# Substitutions in a nanobody against a DUF1905 protein

The target is a DUF1905 domain-containing protein from Bacteroidota, and the sequence used here may be a single domain of it. The modelled site consists mostly of strands and loops, with a little helix.

Target sequence: MYEFSAKVWQHTTPGGWYFVTLPQDMSKEIKLYFGKQEEGWGRMKVTALIDNYKWSSAIWFDSKSETYVLPVKAEVRKKFNIDANSEINIKLWV

Starting nanobody (VHH): QVQLQESGGGLVQAGGSLRLSCTYSGQISSNPFVGWFRQAPGKERETVATIEWFDGEAQYADAVKGRFTISRDNAKDTVYLEMNSLKPEDTAVYYCASFRISRSGLIDVNWGQGTQVTVSS

Predicted starting complex, target first:
């Protein structure tokens, strides 16, 4: 189980997809221990939790930054009133 | 190793409809996003619609909202673009692409060959 806080960022085109970036040292650890579970190009299934709300998602590795990114889908954003630049605390299970 | 092939383009009258298809070959579980892009003569390629494979959430450019629908069929390794109420300004070569999104932009982009859509007045 991993826990981190991160600022939500928005990809601006098209329509704006929302993400958090996992800390780099945590990302490298996940890659080291769980990297064999990745499906092509670094995609890995996860369970995410904010507060009491769990959902299924995935993370993928950006080799340039050596970090994983996690999408913050619309249902989660609506439930917790999350927008760009919100800081959120997330628990992840790989 | 992902290869994408578009189909369904053609000539259609204004107000008409077309359905584009983008079929994958190779490894199916590659990039988490697939999208449709278009490029008209003398213009830069622009994003039309994108979809996230895992949960099917879609995003659209303002110019196509309410007229175009992106969808996926995981069983057929296919992404569709249903285009309704077509206008002459929708005339372009339409490309599908798979990609990842990073803070710096779209990365690991795999493009198809493109399919021409021509909308006559």
């Amino acid at each position: 189980m991993y826990e981190f806080s991160a600022k939500v960022w928005q990809h601006t085109t098209p329509g704006g997809w929302y993400f958090v970036t996992l800390p780099q040292d945590m990302s490298k650890e996940i890659k080291l221990y769980f990297g064999k579970q990745e499906e092509g190009w670094g995609r890995m299934k996860v369970t995410a939790l904010i507060d009491n709300y769990k959902w299924s998602s995935a993370i993928w590795f950006d080799s340039k930054s050596e970090t994983y990114v996690l999408p913050v889908k619309a249902e989660v954003r609506k439930k917790f009133n999350i927008d760009a630049n919100s800081e959120i605390n997330i628990k992840l299970w790989v | 190793q992902v290869q994408l092939q578009e189909s369904g383009g053609g000539l259609v009258q204004a107000g008409g409809s077309l359905r584009l298809s983008c079929t994958y070959s190779g490894q199916i579980s590659s990039n988490p996003f697939v999208g449709w892009f278009r490029q008209a003569p003398g213009k830069e390629r622009e994003t039309v619609a994108t979809i996230e494979w895992f949960d099917g959430e879609a995003q659209y450019a303002d110019a196509v909202k309410g007229r175009f629908t992106i969808s996926r069929d995981n069983a057929k390794d296919t992404v569709y673009l249903e285009m309704n109420s077509l206008k002459p300004e929708d005339t372009a070569v339409y490309y599908c692409a798979s990609f990842r999104i990073s803070r710096s932009g779209l990365i690991d982009v795999n493009w198809g060959q493109g399919t021409q859509v021509t909308v006559s007045s």

All structures and binding effects described here are computed, not measured. Numbering runs sequentially along each chain and follows no antibody scheme. Each design is compared with the parent sequence, meaning the best one so far.

## P32->L, D55->G and L106->T

Together, P32->L, D55->G and L106->T are predicted to be damaging. In the parent sequence, P32 in CDR1 rests on target W60, D55 in CDR2 grazes target K73, and L106 in CDR3 lies against target H11. The variant cannot be placed reliably. Disturbed packing at either 32 or 106 could be responsible.

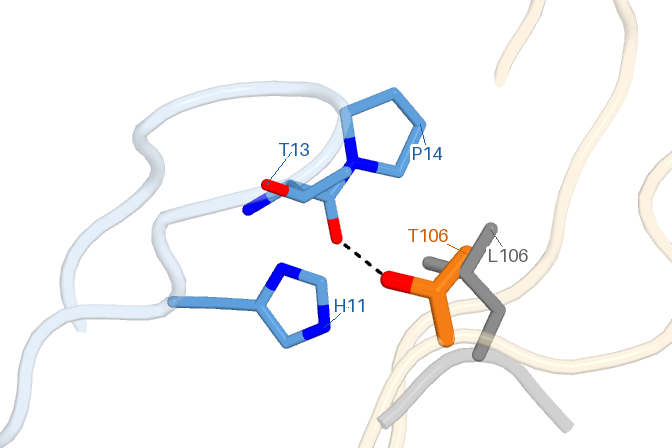
L106->T near target H11, T13 and P14, with the old side chain in gray, the new one in orange and target residues in blue. Only one of the repeated predictions is pictured each time, with dashes for its possible hydrogen bonds; the description keeps to bonds found in a majority of the models.

## F33->I, F54->Y and R100->I

With F33->I, F54->Y and R100->I, predicted affinity is far lower. Binder F33 in CDR1 normally sits against target W17, F19 and W60, while F54 in CDR2 meets target R43. R100 in CDR3 hydrogen-bonds to the backbone of target W41 and F61 and leans on W60. No dependable pose emerges, plausibly because isoleucine supplies neither an aromatic ring nor side-chain hydrogen bonds.

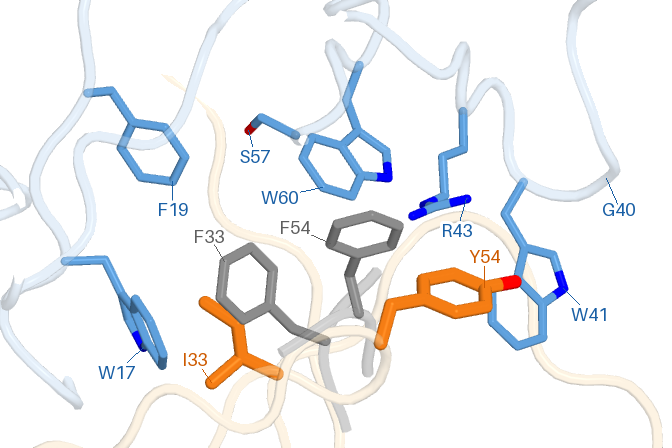
F54->Y and F33->I with target residues including W17, F19, R43 and W60.

## R100->L, I101->L and N110->K

The CDR3 substitutions R100->L, I101->L and N110->K give a predicted loss, and the binding geometry becomes uncertain. Leucine cannot reproduce the hydrogen bonds of binder R100. It also branches differently from I101, which fits against target W9, H11, W17 and F19. Binder N110 has no stable contact, making it a less obvious suspect.

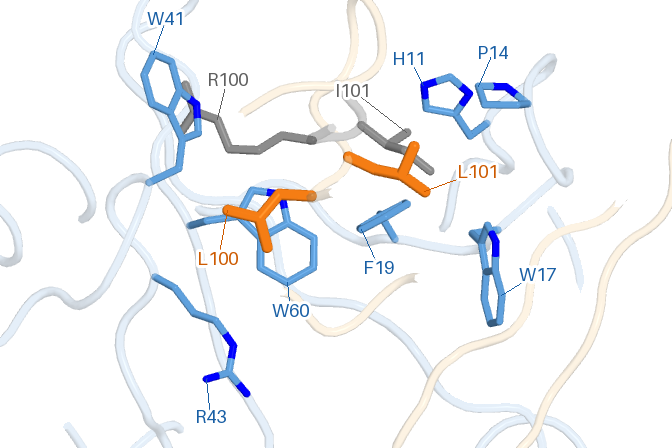
I101->L and R100->L amid target H11, W17, F19, W41 and W60.

## S29->G, I107->L and N110->D

The combination of S29->G, I107->L and N110->D is predicted to be tolerated, without a gain, so the parent sequence stays. Position 29 in CDR1 trades a faint touch on target E39 and G40 for one on R43. In CDR3, position 107 still brushes target D62, and 110 remains unengaged. These peripheral positions seem to have little to lose.

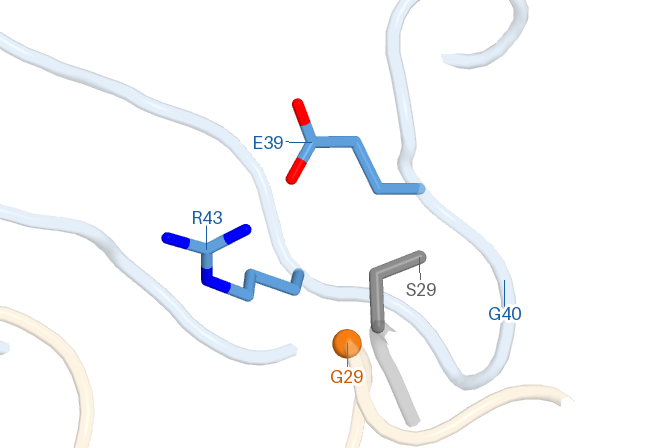
S29->G beside target E39, G40 and R43.

## S29->F, P32->Y and F33->N

Changing CDR1 with S29->F, P32->Y and F33->N brings a large predicted loss, with no trustworthy pose. Asparagine is a small, polar replacement for a ring that contacts target W17, F19 and W60. Losing the proline next to it, also on target W60, may reshape the loop, and the added bulk at 29 could contribute too.

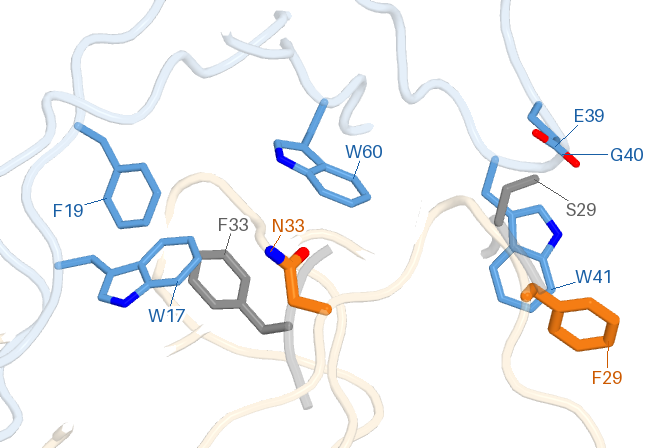
F33->N and S29->F with target W17, F19, E39, G40, W41 and W60.

## I107->L

On its own, I107->L leaves predicted affinity essentially unchanged. Either side chain only skims target D62. Other contacts appear, from binder Q59 to target G16 and from binder F99 and L106 to target P14, but they bring no clear advantage and the substitution is not kept.

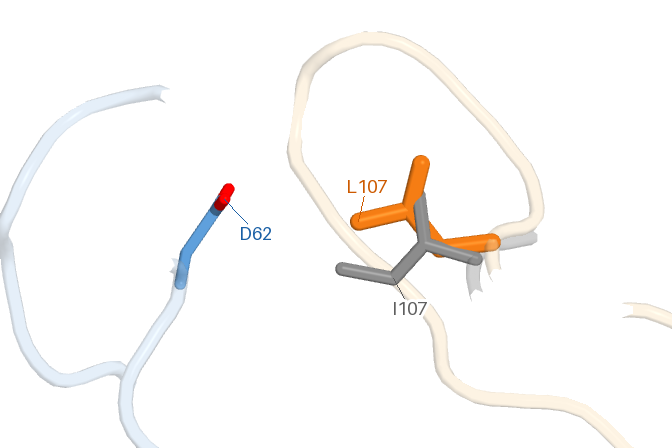
I107->L next to target D62.

## S30->R, P32->Y and F33->N

The design carrying S30->R, P32->Y and F33->N ranks far lower and has no well-defined placement. In the parent sequence, S30 in CDR1 rests on target W41. The same tyrosine and asparagine have now fared poorly alongside different companion substitutions, which points to lost packing on target W17, F19 and W60, though it does not separate position 32 from 33.

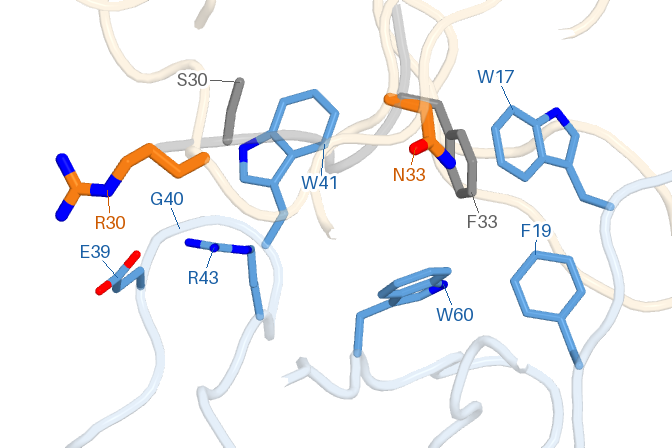
S30->R and F33->N, overlaid on the earlier design's pose, near target W17, F19, W41 and W60.

## T50->Y, R103->M and N110->Q

Predicted affinity is lower after T50->Y, R103->M and N110->Q. Binder T50 in CDR2 hydrogen-bonds to target W17, R103 in CDR3 lies on target W9, and N110 has no lasting partner. Tyrosine may be too large for the space beside target W17, but without a reliable model of the complex that remains a guess.

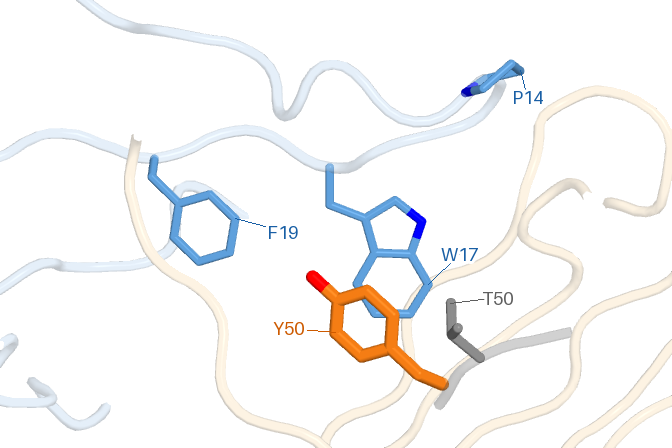
T50->Y near target P14, W17 and F19.

## S30->T, F33->I and F54->A

As a set, S30->T, F33->I and F54->A are predicted to be severely damaging. Threonine is a modest change beside target W41, but the other substitutions strip away the rings facing target W17, F19, W60 and R43. No convincing pose remains, probably because so much packing surface is gone.

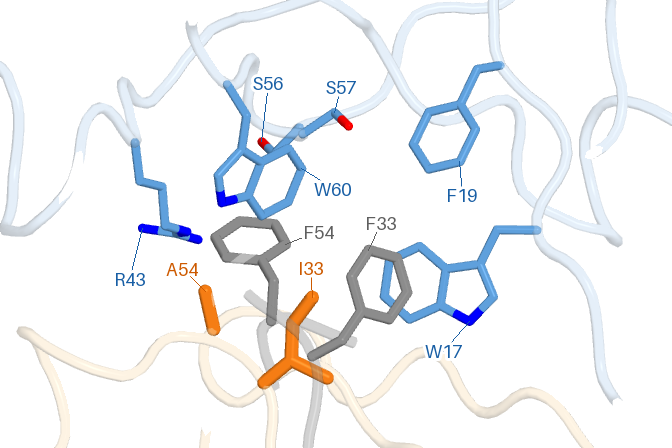
F33->I and F54->A with target residues including W17, F19, R43 and W60.

## E57->D

Shortening a CDR2 side chain with E57->D is predicted to be neutral. Aspartate keeps both the charge and the contact with target W17. Binder S30 loses its packing against target W41 at no evident cost, and the parent sequence is retained.

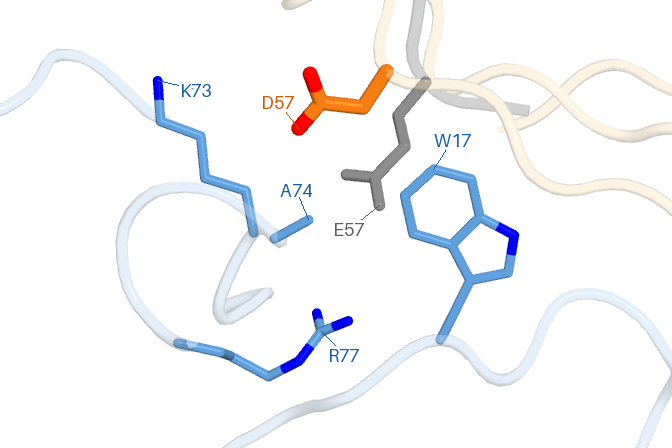
E57->D among target W17, K73, A74 and R77.

## E52->L

E52->L in CDR2 is predicted to be advantageous, and this design becomes the parent sequence. Glutamate lies against target W17 alone, whereas leucine also reaches W60 and P71. A hydrocarbon side chain likely suits these rings better than a carboxylate, which is costly to remove from water. Elsewhere, binder S29 gains a backbone-to-backbone hydrogen bond with target W41, and binder F54 picks up target A58.

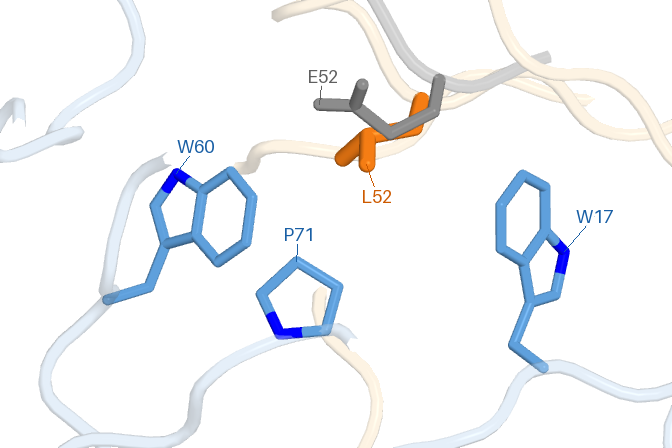
E52->L with target W17, W60 and P71.

## F33->R

F33->R produces a large predicted loss. In the current parent sequence the ring sits on target W17 and F19, and with arginine the nanobody finds no settled position. This design isolates position 33, and it suggests that a flexible, charged side chain cannot stand in for phenylalanine on this aromatic patch.

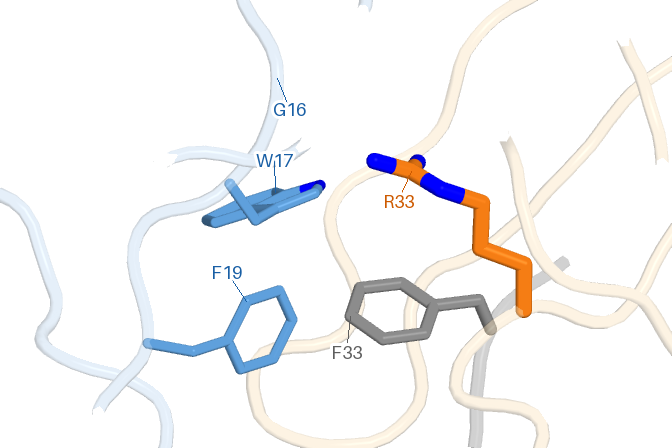
F33->R beside target G16, W17 and F19.

## S30->R, D55->Y and R103->E

The modelled interface improves with S30->R, D55->Y and R103->E, and all are carried forward. Where aspartate only grazes target K73, binder Y55 spreads across target W55, S57, P71 and K73, hydrogen-bonding to W55, S57 and the P71 backbone. Binder E103 keeps the contact with target W9 and adds a hydrogen bond to T21, while binder R30 stays marginal.

Binder Y24 loses its packing on target W41, and S29 its backbone bond to that residue. Tyrosine, offering both a ring and a hydroxyl, looks like a major contributor, but this design alone cannot assign the credit.

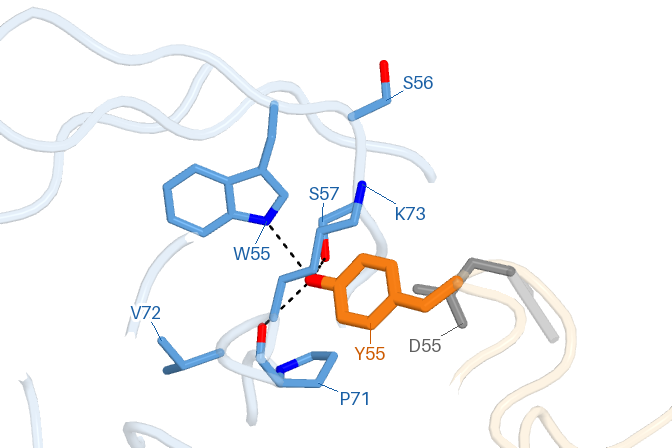
D55->Y among target W55, S56, S57, P71, V72 and K73.

## I28->S, T50->G and F54->M

Introducing I28->S, T50->G and F54->M yields a predicted gain and a new parent sequence. Position 28 in CDR1 has no steady contact either way. Glycine gives up the hydrogen bond and packing of binder T50 with target W17, and methionine covers the same target residues as phenylalanine: S57, A58, W60 and P71.

Binder E57 gains a backbone hydrogen bond to target W17, although both it and L52 stop packing on that ring. CDR2 may be settling differently, but the contacts do not clearly explain the gain.

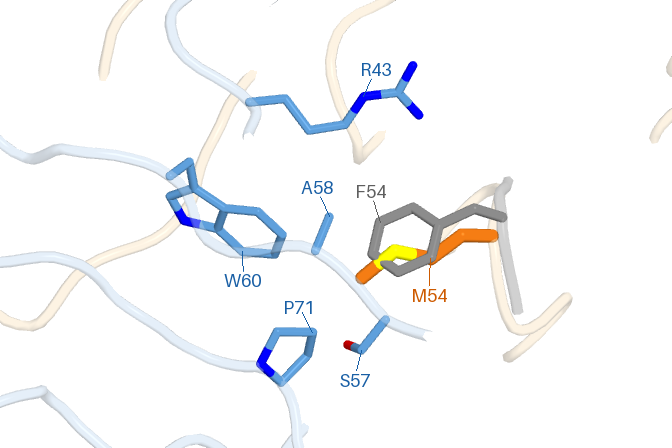
F54->M with target R43, S57, A58, W60 and P71.

## P32->M, Y55->S and I107->R

After P32->M, Y55->S and I107->R, the modelled interface deteriorates sharply. Serine loses the whole tyrosine network, binder M54 comes off target A58 and P71, and binder F33 comes off target W60. Binder M32 adds target F19 to its W60 contact, and R107 forms a salt bridge with target D62, though close to the like charge of K64. The new contacts apparently fall well short of compensating.

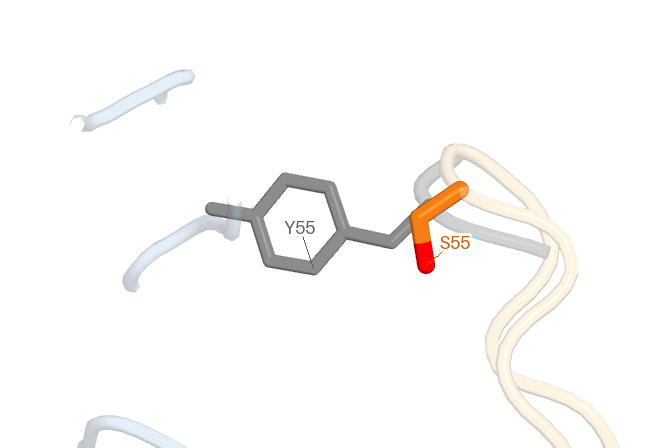
Y55->S, with the old binder overlaid on the new pose and no target residue near enough to draw.

## Y55->D

Reverting with Y55->D lowers predicted affinity. The packing and hydrogen bonds around target W55, S57 and P71 vanish, leaving a glancing contact with K73, and binder M54 loses target W60 and P71. A new salt bridge from binder E57 to target R77 does not make up for it. Made alone, this substitution shows that tyrosine itself contributes to the modelled binding.

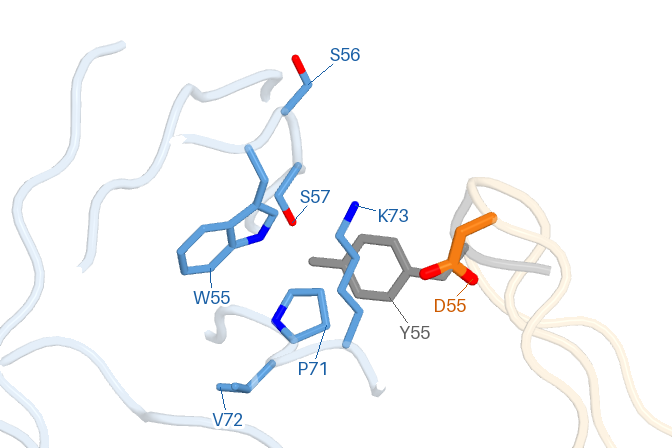
Y55->D near target W55, S57, P71 and K73.

## S29->T, I51->W and E103->D

This design, with S29->T, I51->W and E103->D, ranks lower. Binder T29 only brushes target W41, as W51 in CDR2 does target W17, while D103 hydrogen-bonds to both target W9 and T21. The losses lie elsewhere: binder L52 leaves target P71 for W17, and the hydrogen bonds from binder E57 and Q59 to target W17 and G16 disappear. The bulky tryptophan may distort CDR2, although its effect is not isolated.

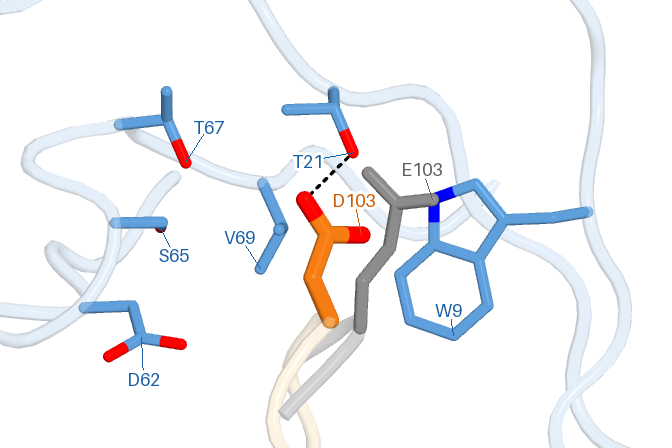
E103->D with target residues including W9, T21 and D62.

## P32->A, L52->S and S102->L

Predicted affinity falls steeply with P32->A, L52->S and S102->L, and no credible pose is found. The smaller side chains probably weaken the packing of binder P32 on target W60 and of binder L52 on target P71. In CDR3, leucine lacks the hydroxyl with which S102 can hydrogen-bond to target D62. Any of these could matter.

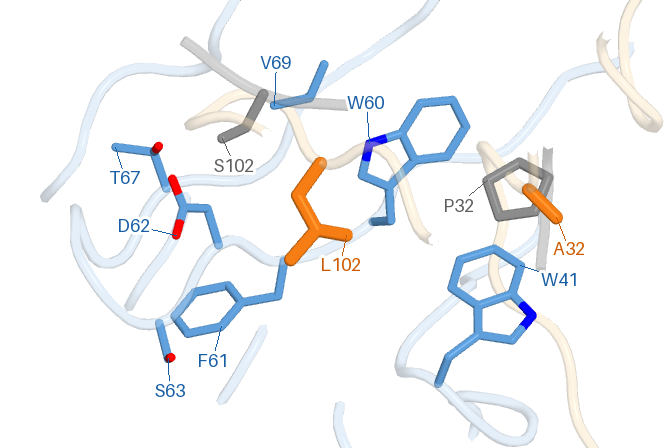
S102->L and P32->A, overlaid on the earlier design's pose, near target W41, W60, F61 and D62.

## The resulting nanobody

The best design overall is the one produced by I28->S, T50->G and F54->M, which also inherits E52->L, S30->R, D55->Y and R103->E. It ranks far higher than the starting nanobody, and its interface is predicted with confidence.

Final sequence: QVQLQESGGGLVQAGGSLRLSCTYSGQSSRNPFVGWFRQAPGKERETVAGILWMYGEAQYADAVKGRFTISRDNAKDTVYLEMNSLKPEDTAVYYCASFRISESGLIDVNWGQGTQVTVSS

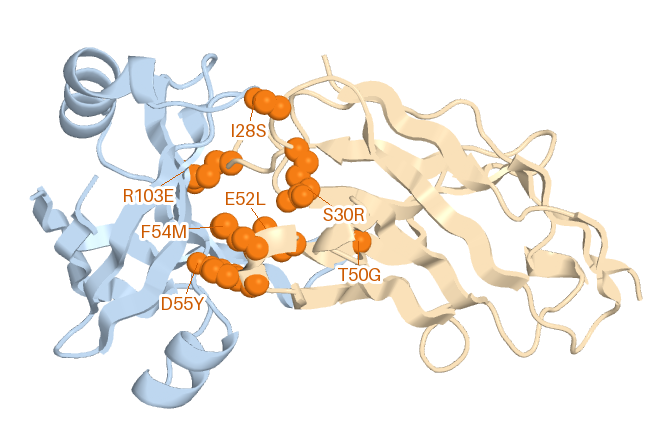
The whole final complex, with the target in pale blue, the binder in pale orange and side chains that differ from the start as orange spheres.

## What this target wants from a binder

The predictions favor nonpolar cover for the target's aromatic surface: binder F33 on target W17, F19 and W60, binder P32 on W60, and binder I101 on W9, H11, W17 and F19. In CDR2 they favor leucine over glutamate at 52, and tyrosine at 55, where it can both pack and hydrogen-bond around target W55, S57 and P71. Methionine fits at 54, though its own benefit is unresolved. Only the preferences at 33, 52 and 55 rest on single substitutions.

Polar contacts complete the modelled interface. Binder R100 bonds to the backbone of target W41 and F61, binder S102 and S104 to target D62, and binder E103 to target T21, while binder E57 and Q59 hold target W17 and G16.

The predictions argue against replacing F33 or putting a short polar residue at 55. Designs that alter P32 or R100, or place large aromatics at 50 or 51, also rank lower, though always with other substitutions present. Conservative changes at 57 and 107 are predicted to be tolerated in the starting sequence, but offer no gain.